Student: The target is an alpha/beta hydrolase fold-3 domain-containing protein from Sphingomonadales. Its sequence is: MAISIQARVVNFILRKTGIYKKLFSGGPKFPAILAKARATPLPQPKDKWRAKLTIKQSQFNGHDIWHFAPKNGQASANILFWHGGGYVYSAADAHLDFMAHMADKYGWNITAPLYPLSPEFTAEHIQKWAVDFYIDYLAKLDGAPFIMGGDSAGGGMTATIAQHARGNALGMANALILICPWLKLSPDYAEQQIIEPRDAILSIRGIDDAAKLYAAHWEVDDPRVSPIFGDWSGLPPILCFGGGDDILVTNARALHEKLPNIEYIELAQMIHDWPIFIFPESRKAQAKIAQFASQNIKAA

The starting minibinder, of 81 residues, is: GLPLSDAQMKFLVSVGKYLKRKYKVVDGAVIFDIVPSNGDYDDDQDADDENNRSIVTANEDGSLKLVVKSSGVEEIVSISD

Where does it sit?

Tutor: Mainly along the target's N-terminal helix, where hydrophobic Val9, Val10, Phe12, Ile13 and Leu14 lie between charged Arg8 and Lys16. All structures and binding changes here are computed predictions, not lab measurements.

Student: The first step changes binder leucine 12 to methionine and valine 35 to leucine. The originals graze target Val9 and Thr17, respectively. Where does this variant stand relative to the start?

Tutor: Behind it in predicted binding. No reliable pose emerges, so contacts cannot explain why.

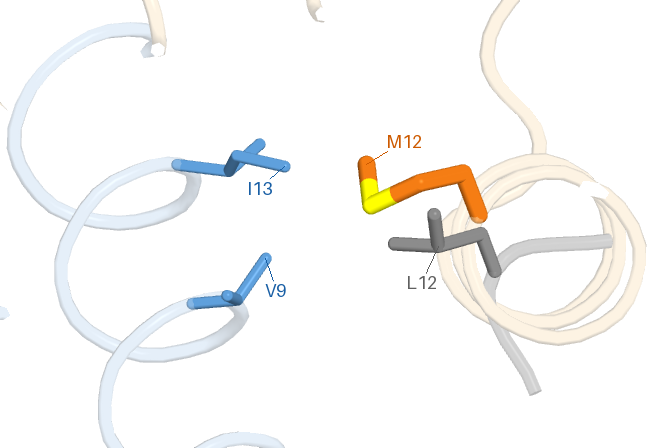
Leucine 12 to methionine near target Val9 and Ile13, with the old side chain gray, the new one orange and target residues blue. Each close-up shows one of several predicted models, with close polar atoms joined by dashes; a bond that most other predictions lack is treated as absent in the text.

Student: Suppose the start acquires valine 35 to alanine and glycine 39 to aspartate. Val35 brushes target Thr17, and Gly39 target Lys22 and Ile33. Which way does binding move?

Tutor: Probably nowhere; the prediction is about level, so we keep the start. Ala35 still brushes target Thr17, while Asp39 forms a salt bridge with target Lys29. A charge pair on a loop may add little when water competes for it.

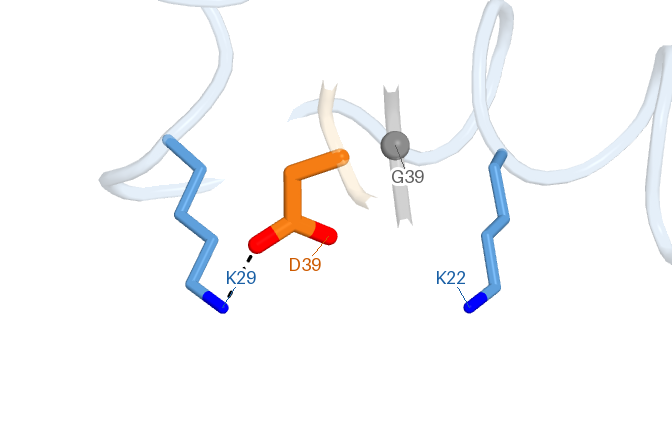
Glycine 39 to aspartate, with target Lys22 and Lys29.

Student: Assume leucine 19 to proline and serine 80 to asparagine. Leu19, in the first helix, rests against target Ile13 and Leu14; Ser80 makes a backbone hydrogen bond to target Arg8. Is binding predicted to drop?

Tutor: Yes, steeply, and the binder has no dependable placement. Proline lacks an amide hydrogen and may disrupt the helix, though the two edits aren't separated.

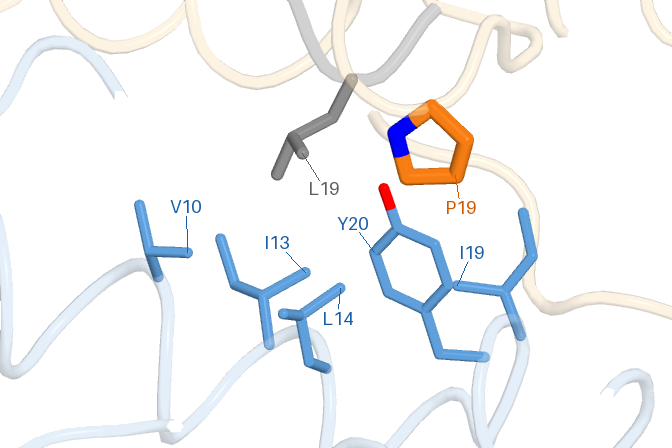
Leucine 19 to proline, with target Val10, Ile13 and Leu14.

Student: Next come leucine 19 to phenylalanine and leucine 66 to phenylalanine. Leu19 meets target Ile13 and Leu14; Leu66, on the fourth strand, meets target Phe12. Up, down, or flat?

Tutor: Up, by prediction, making this the best design so far. Phe19 reaches target Val10, Leu14, Tyr20 and Phe277, Phe66 covers target Val9 and Phe12, and binder Arg21 gains target Ile19. The larger rings plausibly fill out this hydrophobic surface, but neither earns the credit alone.

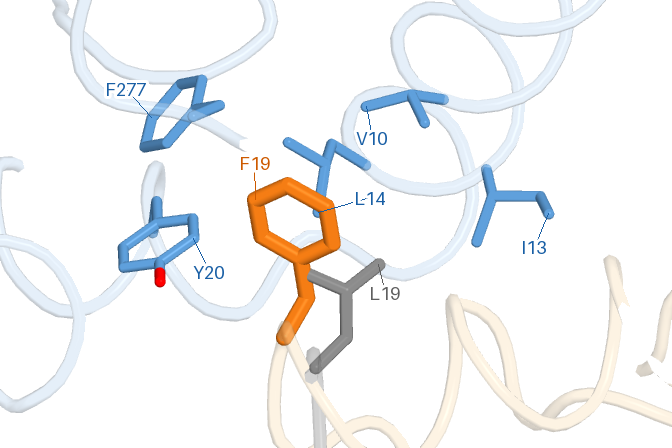
Leucine 19 to phenylalanine, with target Val10, Leu14, Tyr20 and Phe277.

Student: Were that design to carry leucine 12 to asparagine and aspartate 81 to lysine, how would it fare? Leu12 skims target Val9 and Ile13, and terminal Asp81 lies against target Ile5.

Tutor: Likely far worse, with no trustworthy pose predicted. Asparagine may suit a helix beside hydrophobic residues poorly, and lysine may repel target Arg8, but no contacts confirm either idea.

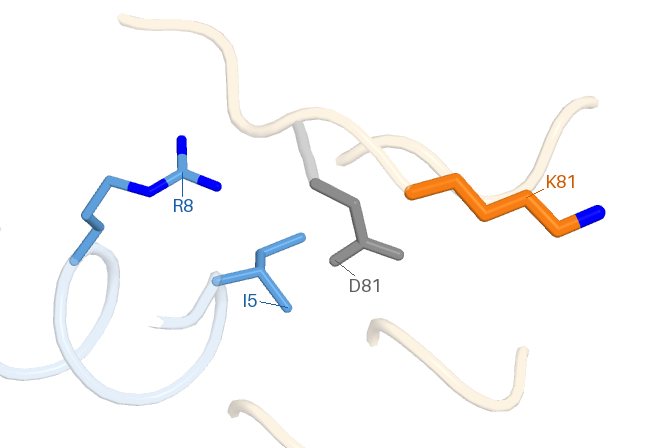
Aspartate 81 to lysine, laid onto the earlier design's pose, with target Ile5 and Arg8.

Student: Do phenylalanine 32 to asparagine and aspartate 40 to asparagine improve or worsen binding? Phe32, on the second strand, presses on target Ile13; loop residue Asp40 forms a salt bridge with target Lys29.

Tutor: They greatly worsen predicted binding. Asn32 holds no lasting contact, Asn40 trades the salt bridge for a backbone hydrogen bond to target Lys36, and binder Arg21 loses target Thr17. Losing hydrophobic cover, the charge pair, or both could be responsible.

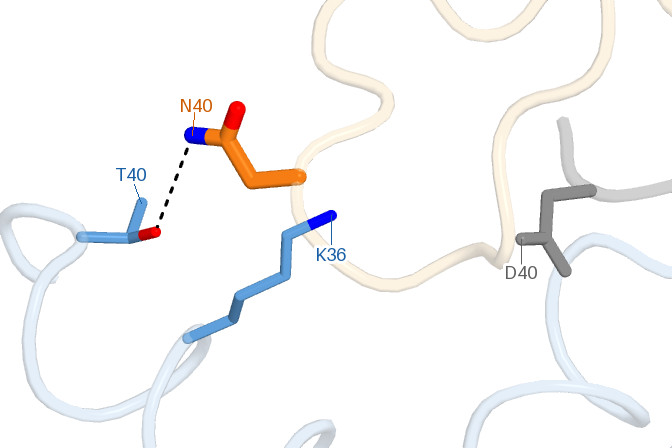
Aspartate 40 to asparagine, with the old binder laid onto the new pose, near target Lys36 and Thr40.

Student: Take aspartate 33 to proline and isoleucine 79 to phenylalanine. Asp33 grazes target Thr17; Ile79, on the fifth strand, meets target Arg8, Val9 and Phe12. Where does this stand against the best design so far?

Tutor: Ahead in the prediction, so both edits stay. Pro33 still only grazes target Thr17. Phe79 keeps the old partners and adds target Ile5, which binder Asp81 largely releases, while binder Phe66 gains target Ile13. Broader packing may help, as may stiffening by proline.

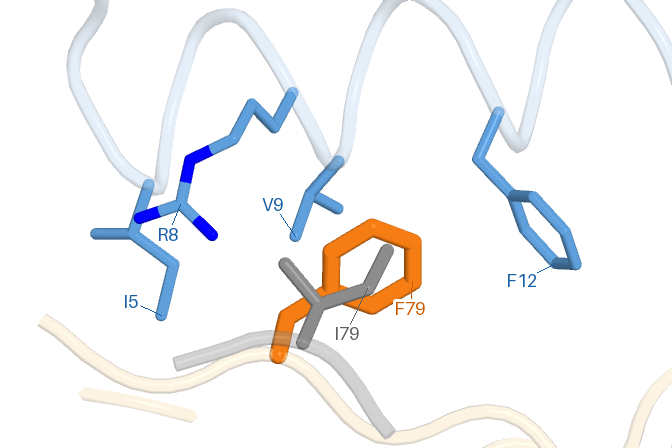
Isoleucine 79 to phenylalanine, with target Ile5, Arg8, Val9 and Phe12.

Student: Imagine phenylalanine 19 to leucine and phenylalanine 79 to valine. Phe19 now touches target Val10, Leu14 and Phe277; Phe79 touches target Ile5, Arg8, Val9 and Phe12. Which direction does binding move?

Tutor: Sharply downward, the prediction says. Leu19 retains only target Leu14, and Val79 only target Phe12. The smaller side chains probably leave gaps that new loop contacts elsewhere cannot offset.

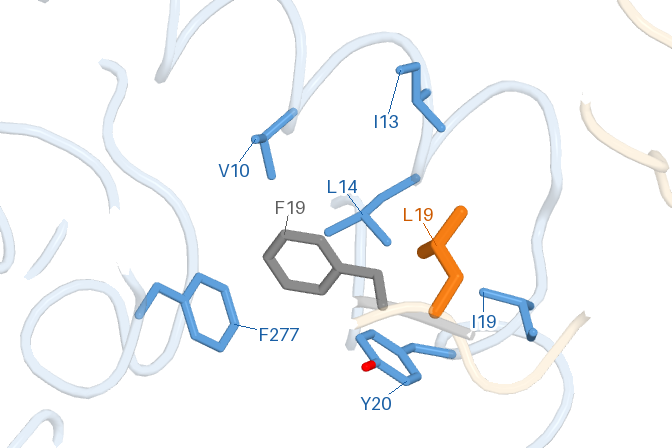
Phenylalanine 19 to leucine, with target Val10, Leu14 and Phe277.

Student: Assume isoleucine 34 to valine and valine 68 to threonine. Loop residue Ile34 leans on target Lys16, and strand residue Val68 on target Phe12. Is binding predicted to drop?

Tutor: No, it's predicted to rise, and both edits carry forward. Val34 keeps target Lys16, Thr68 only brushes target Phe12 and Lys16, and binder Arg21 loses target Leu14. These contacts don't explain the gain.

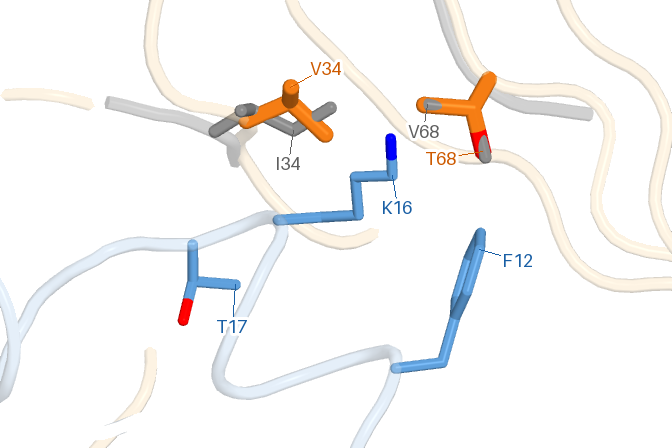
Isoleucine 34 to valine and valine 68 to threonine, with target Phe12, Lys16 and Thr17.

Student: Up, down, or flat after tyrosine 18 to glycine and serine 80 to leucine? Tyr18 lies against target Phe277 and Ile278; Ser80 has its backbone bond to target Arg8.

Tutor: Down, as modelled. Leu80 preserves that bond, but Gly18 has no stable contact. The missing ring is the likelier cause, and glycine may also loosen the helix.

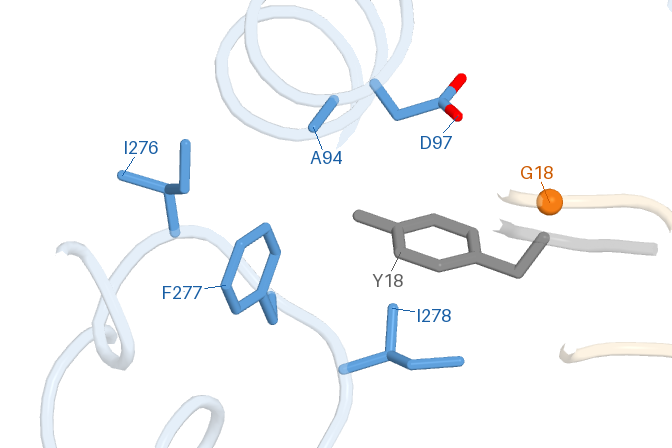
Tyrosine 18 to glycine, with target Ala94, Phe277 and Ile278.

Student: How would the binder fare with phenylalanine 19 to isoleucine and aspartate 81 to tyrosine? Phe19 contacts target Val10, Leu14, Tyr20 and Phe277; Asp81 hardly reaches target Ile5 and Arg8.

Tutor: It's expected to do worse. Tyr81 settles against target Ile5, but Ile19 keeps only target Leu14. A short, branched side chain seems unable to match the ring's reach.

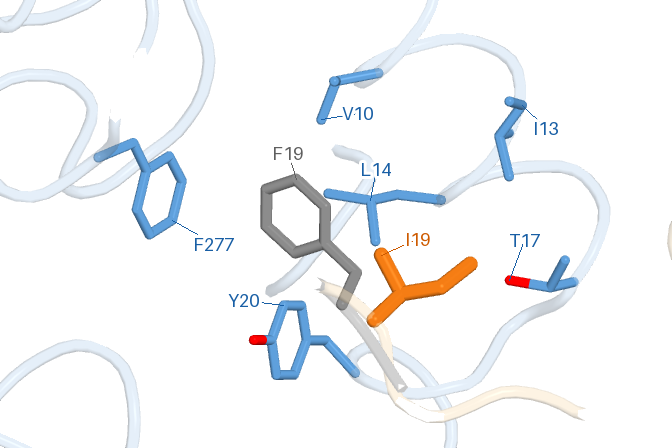
Phenylalanine 19 to isoleucine, with target Val10, Leu14, Tyr20 and Phe277.

Student: Do lysine 20 to tyrosine and valine 34 to glutamate improve or worsen binding? Lys20 forms a salt bridge with target Asp93, and Val34 rests on target Lys16.

Tutor: They worsen computed binding by a wide margin. Tyr20 hydrogen-bonds to target Thr17 and the Ile13 backbone, packing against both and target Leu14 and Ile19. Glu34 meets target Lys16 and Thr17. However, the salt bridge goes, and binder Val15 and Arg21 lose contacts, so tyrosine may be displacing its neighbors.

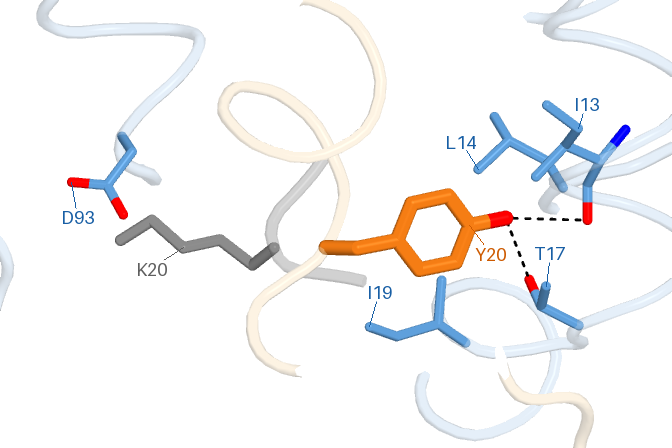
Lysine 20 to tyrosine, with target Ile13, Thr17 and Asp93.

Student: Where does leucine 12 to tyrosine with phenylalanine 19 to methionine stand? Leu12 skims target Val9 and Ile13; Phe19 spans target Val10, Leu14, Tyr20 and Phe277.

Tutor: Far behind in predicted binding. Tyr12 sits more firmly on target Val9 and Ile13, while Met19 meets target Ile13, Leu14 and Ile19. Binder Phe11 switches partners, and binder Val15 and Tyr18 lose target Val10 and Ile278, respectively. Added bulk at 12 or the lost ring at 19 may shift the helix.

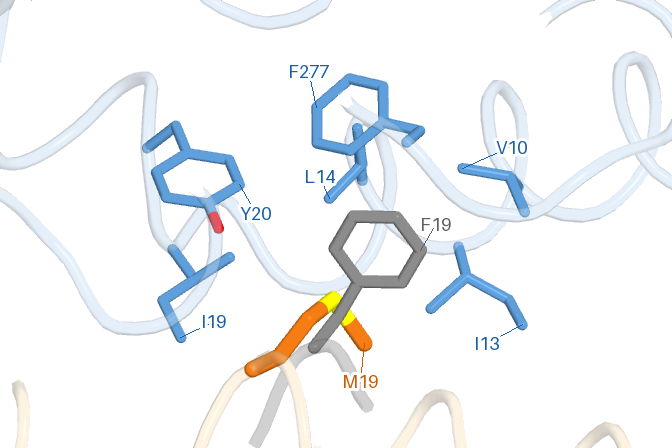
Phenylalanine 19 to methionine, with target Ile13, Leu14, Ile19 and Phe277.

Student: Suppose the best design so far acquires arginine 21 to threonine and valine 35 to leucine. Loop residue Arg21 lies on target Thr17 and Ile19. Val35 touches target Thr17 and Gly18 and bonds backbone to backbone with target Lys16. Which way does binding move?

Tutor: Upward in the prediction, and both edits are kept. Leu35 preserves those contacts, Thr21 only grazes target Ile13, Thr17 and Ile19, and binder Gln45 gains a hydrogen bond to the target's Thr17 backbone. Perhaps the loops settle better around that helix end.

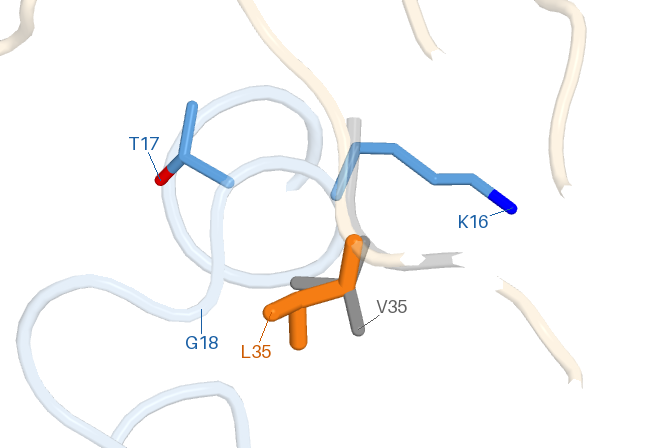
Valine 35 to leucine, with target Lys16, Thr17 and Gly18.

Student: Assume leucine 12 to methionine and phenylalanine 79 to isoleucine. Leu12 still skims target Val9 and Ile13; Phe79 covers target Ile5, Arg8, Val9 and Phe12. Is binding predicted to drop?

Tutor: No, it's predicted to stay about level, and neither edit is kept. Met12 fits closer against target Val9 and Ile13, and Ile79 keeps all the ring's partners. Position 79 may not need a ring, unless methionine masks a loss.

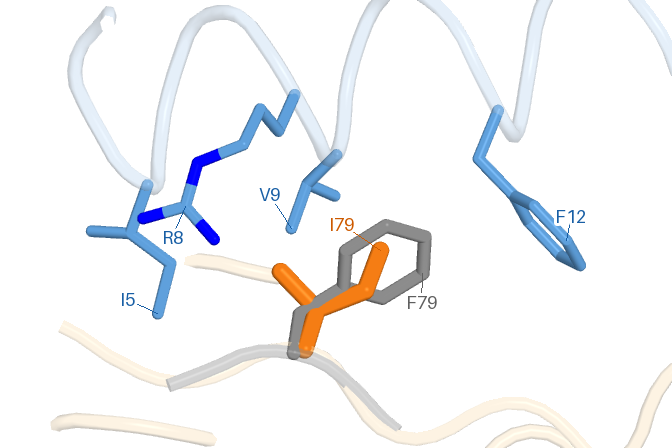
Phenylalanine 79 to isoleucine, with target Ile5, Arg8, Val9 and Phe12.

Student: Which design is best overall?

Tutor: The one from the step adding Thr21 and Leu35, which also carries Phe19, Pro33, Val34, Phe66, Thr68 and Phe79. It has a confidently modelled interface and is predicted to bind far better than the start: GLPLSDAQMKFLVSVGKYFKTKYKVVDGAVIFPVLPSNGDYDDDQDADDENNRSIVTANEDGSLKFVTKSSGVEEIVSFSD

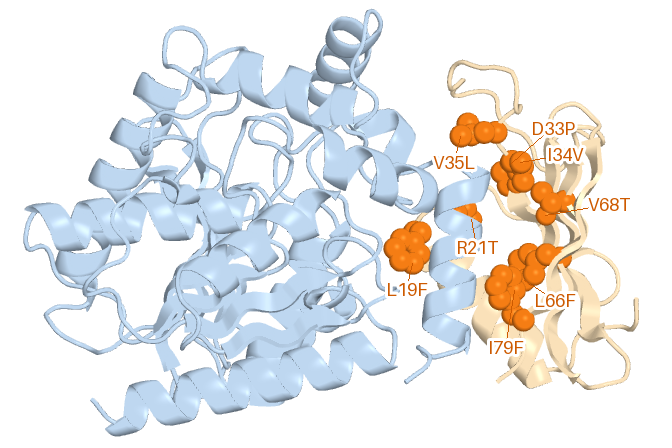
The final complex, with the target pale blue, the binder pale orange and side chains that differ from the start as orange spheres.

Student: So what does this target want from a binder?

Tutor: The predictions favor broad hydrophobic cover of its N-terminal helix, supplied by binder Phe11, Val15, Phe19, Phe32, Phe66, Val77 and phenylalanine or isoleucine at 79. Binder Tyr18 and Phe19 extend aromatic packing to target Phe277.

Around that core, they favor keeping complementary charges: binder Lys20, Asp40 and Glu75 pair with target Asp93, Lys29 and Lys16, respectively. Binder positions 35 and 80 supply backbone hydrogen bonds, with aliphatic side chains favored at 34 and 35.

They disfavor variants that put proline or glycine in the first helix, remove the rings at 18 or 32, or give up the Lys20 salt bridge. Edits come in pairs, so individual effects are inferred, and context matters: Leu35 appears in both a loss and a gain. The most consistent preference is phenylalanine at 19, since every variant replacing it, with leucine, isoleucine or methionine, is predicted to bind less well.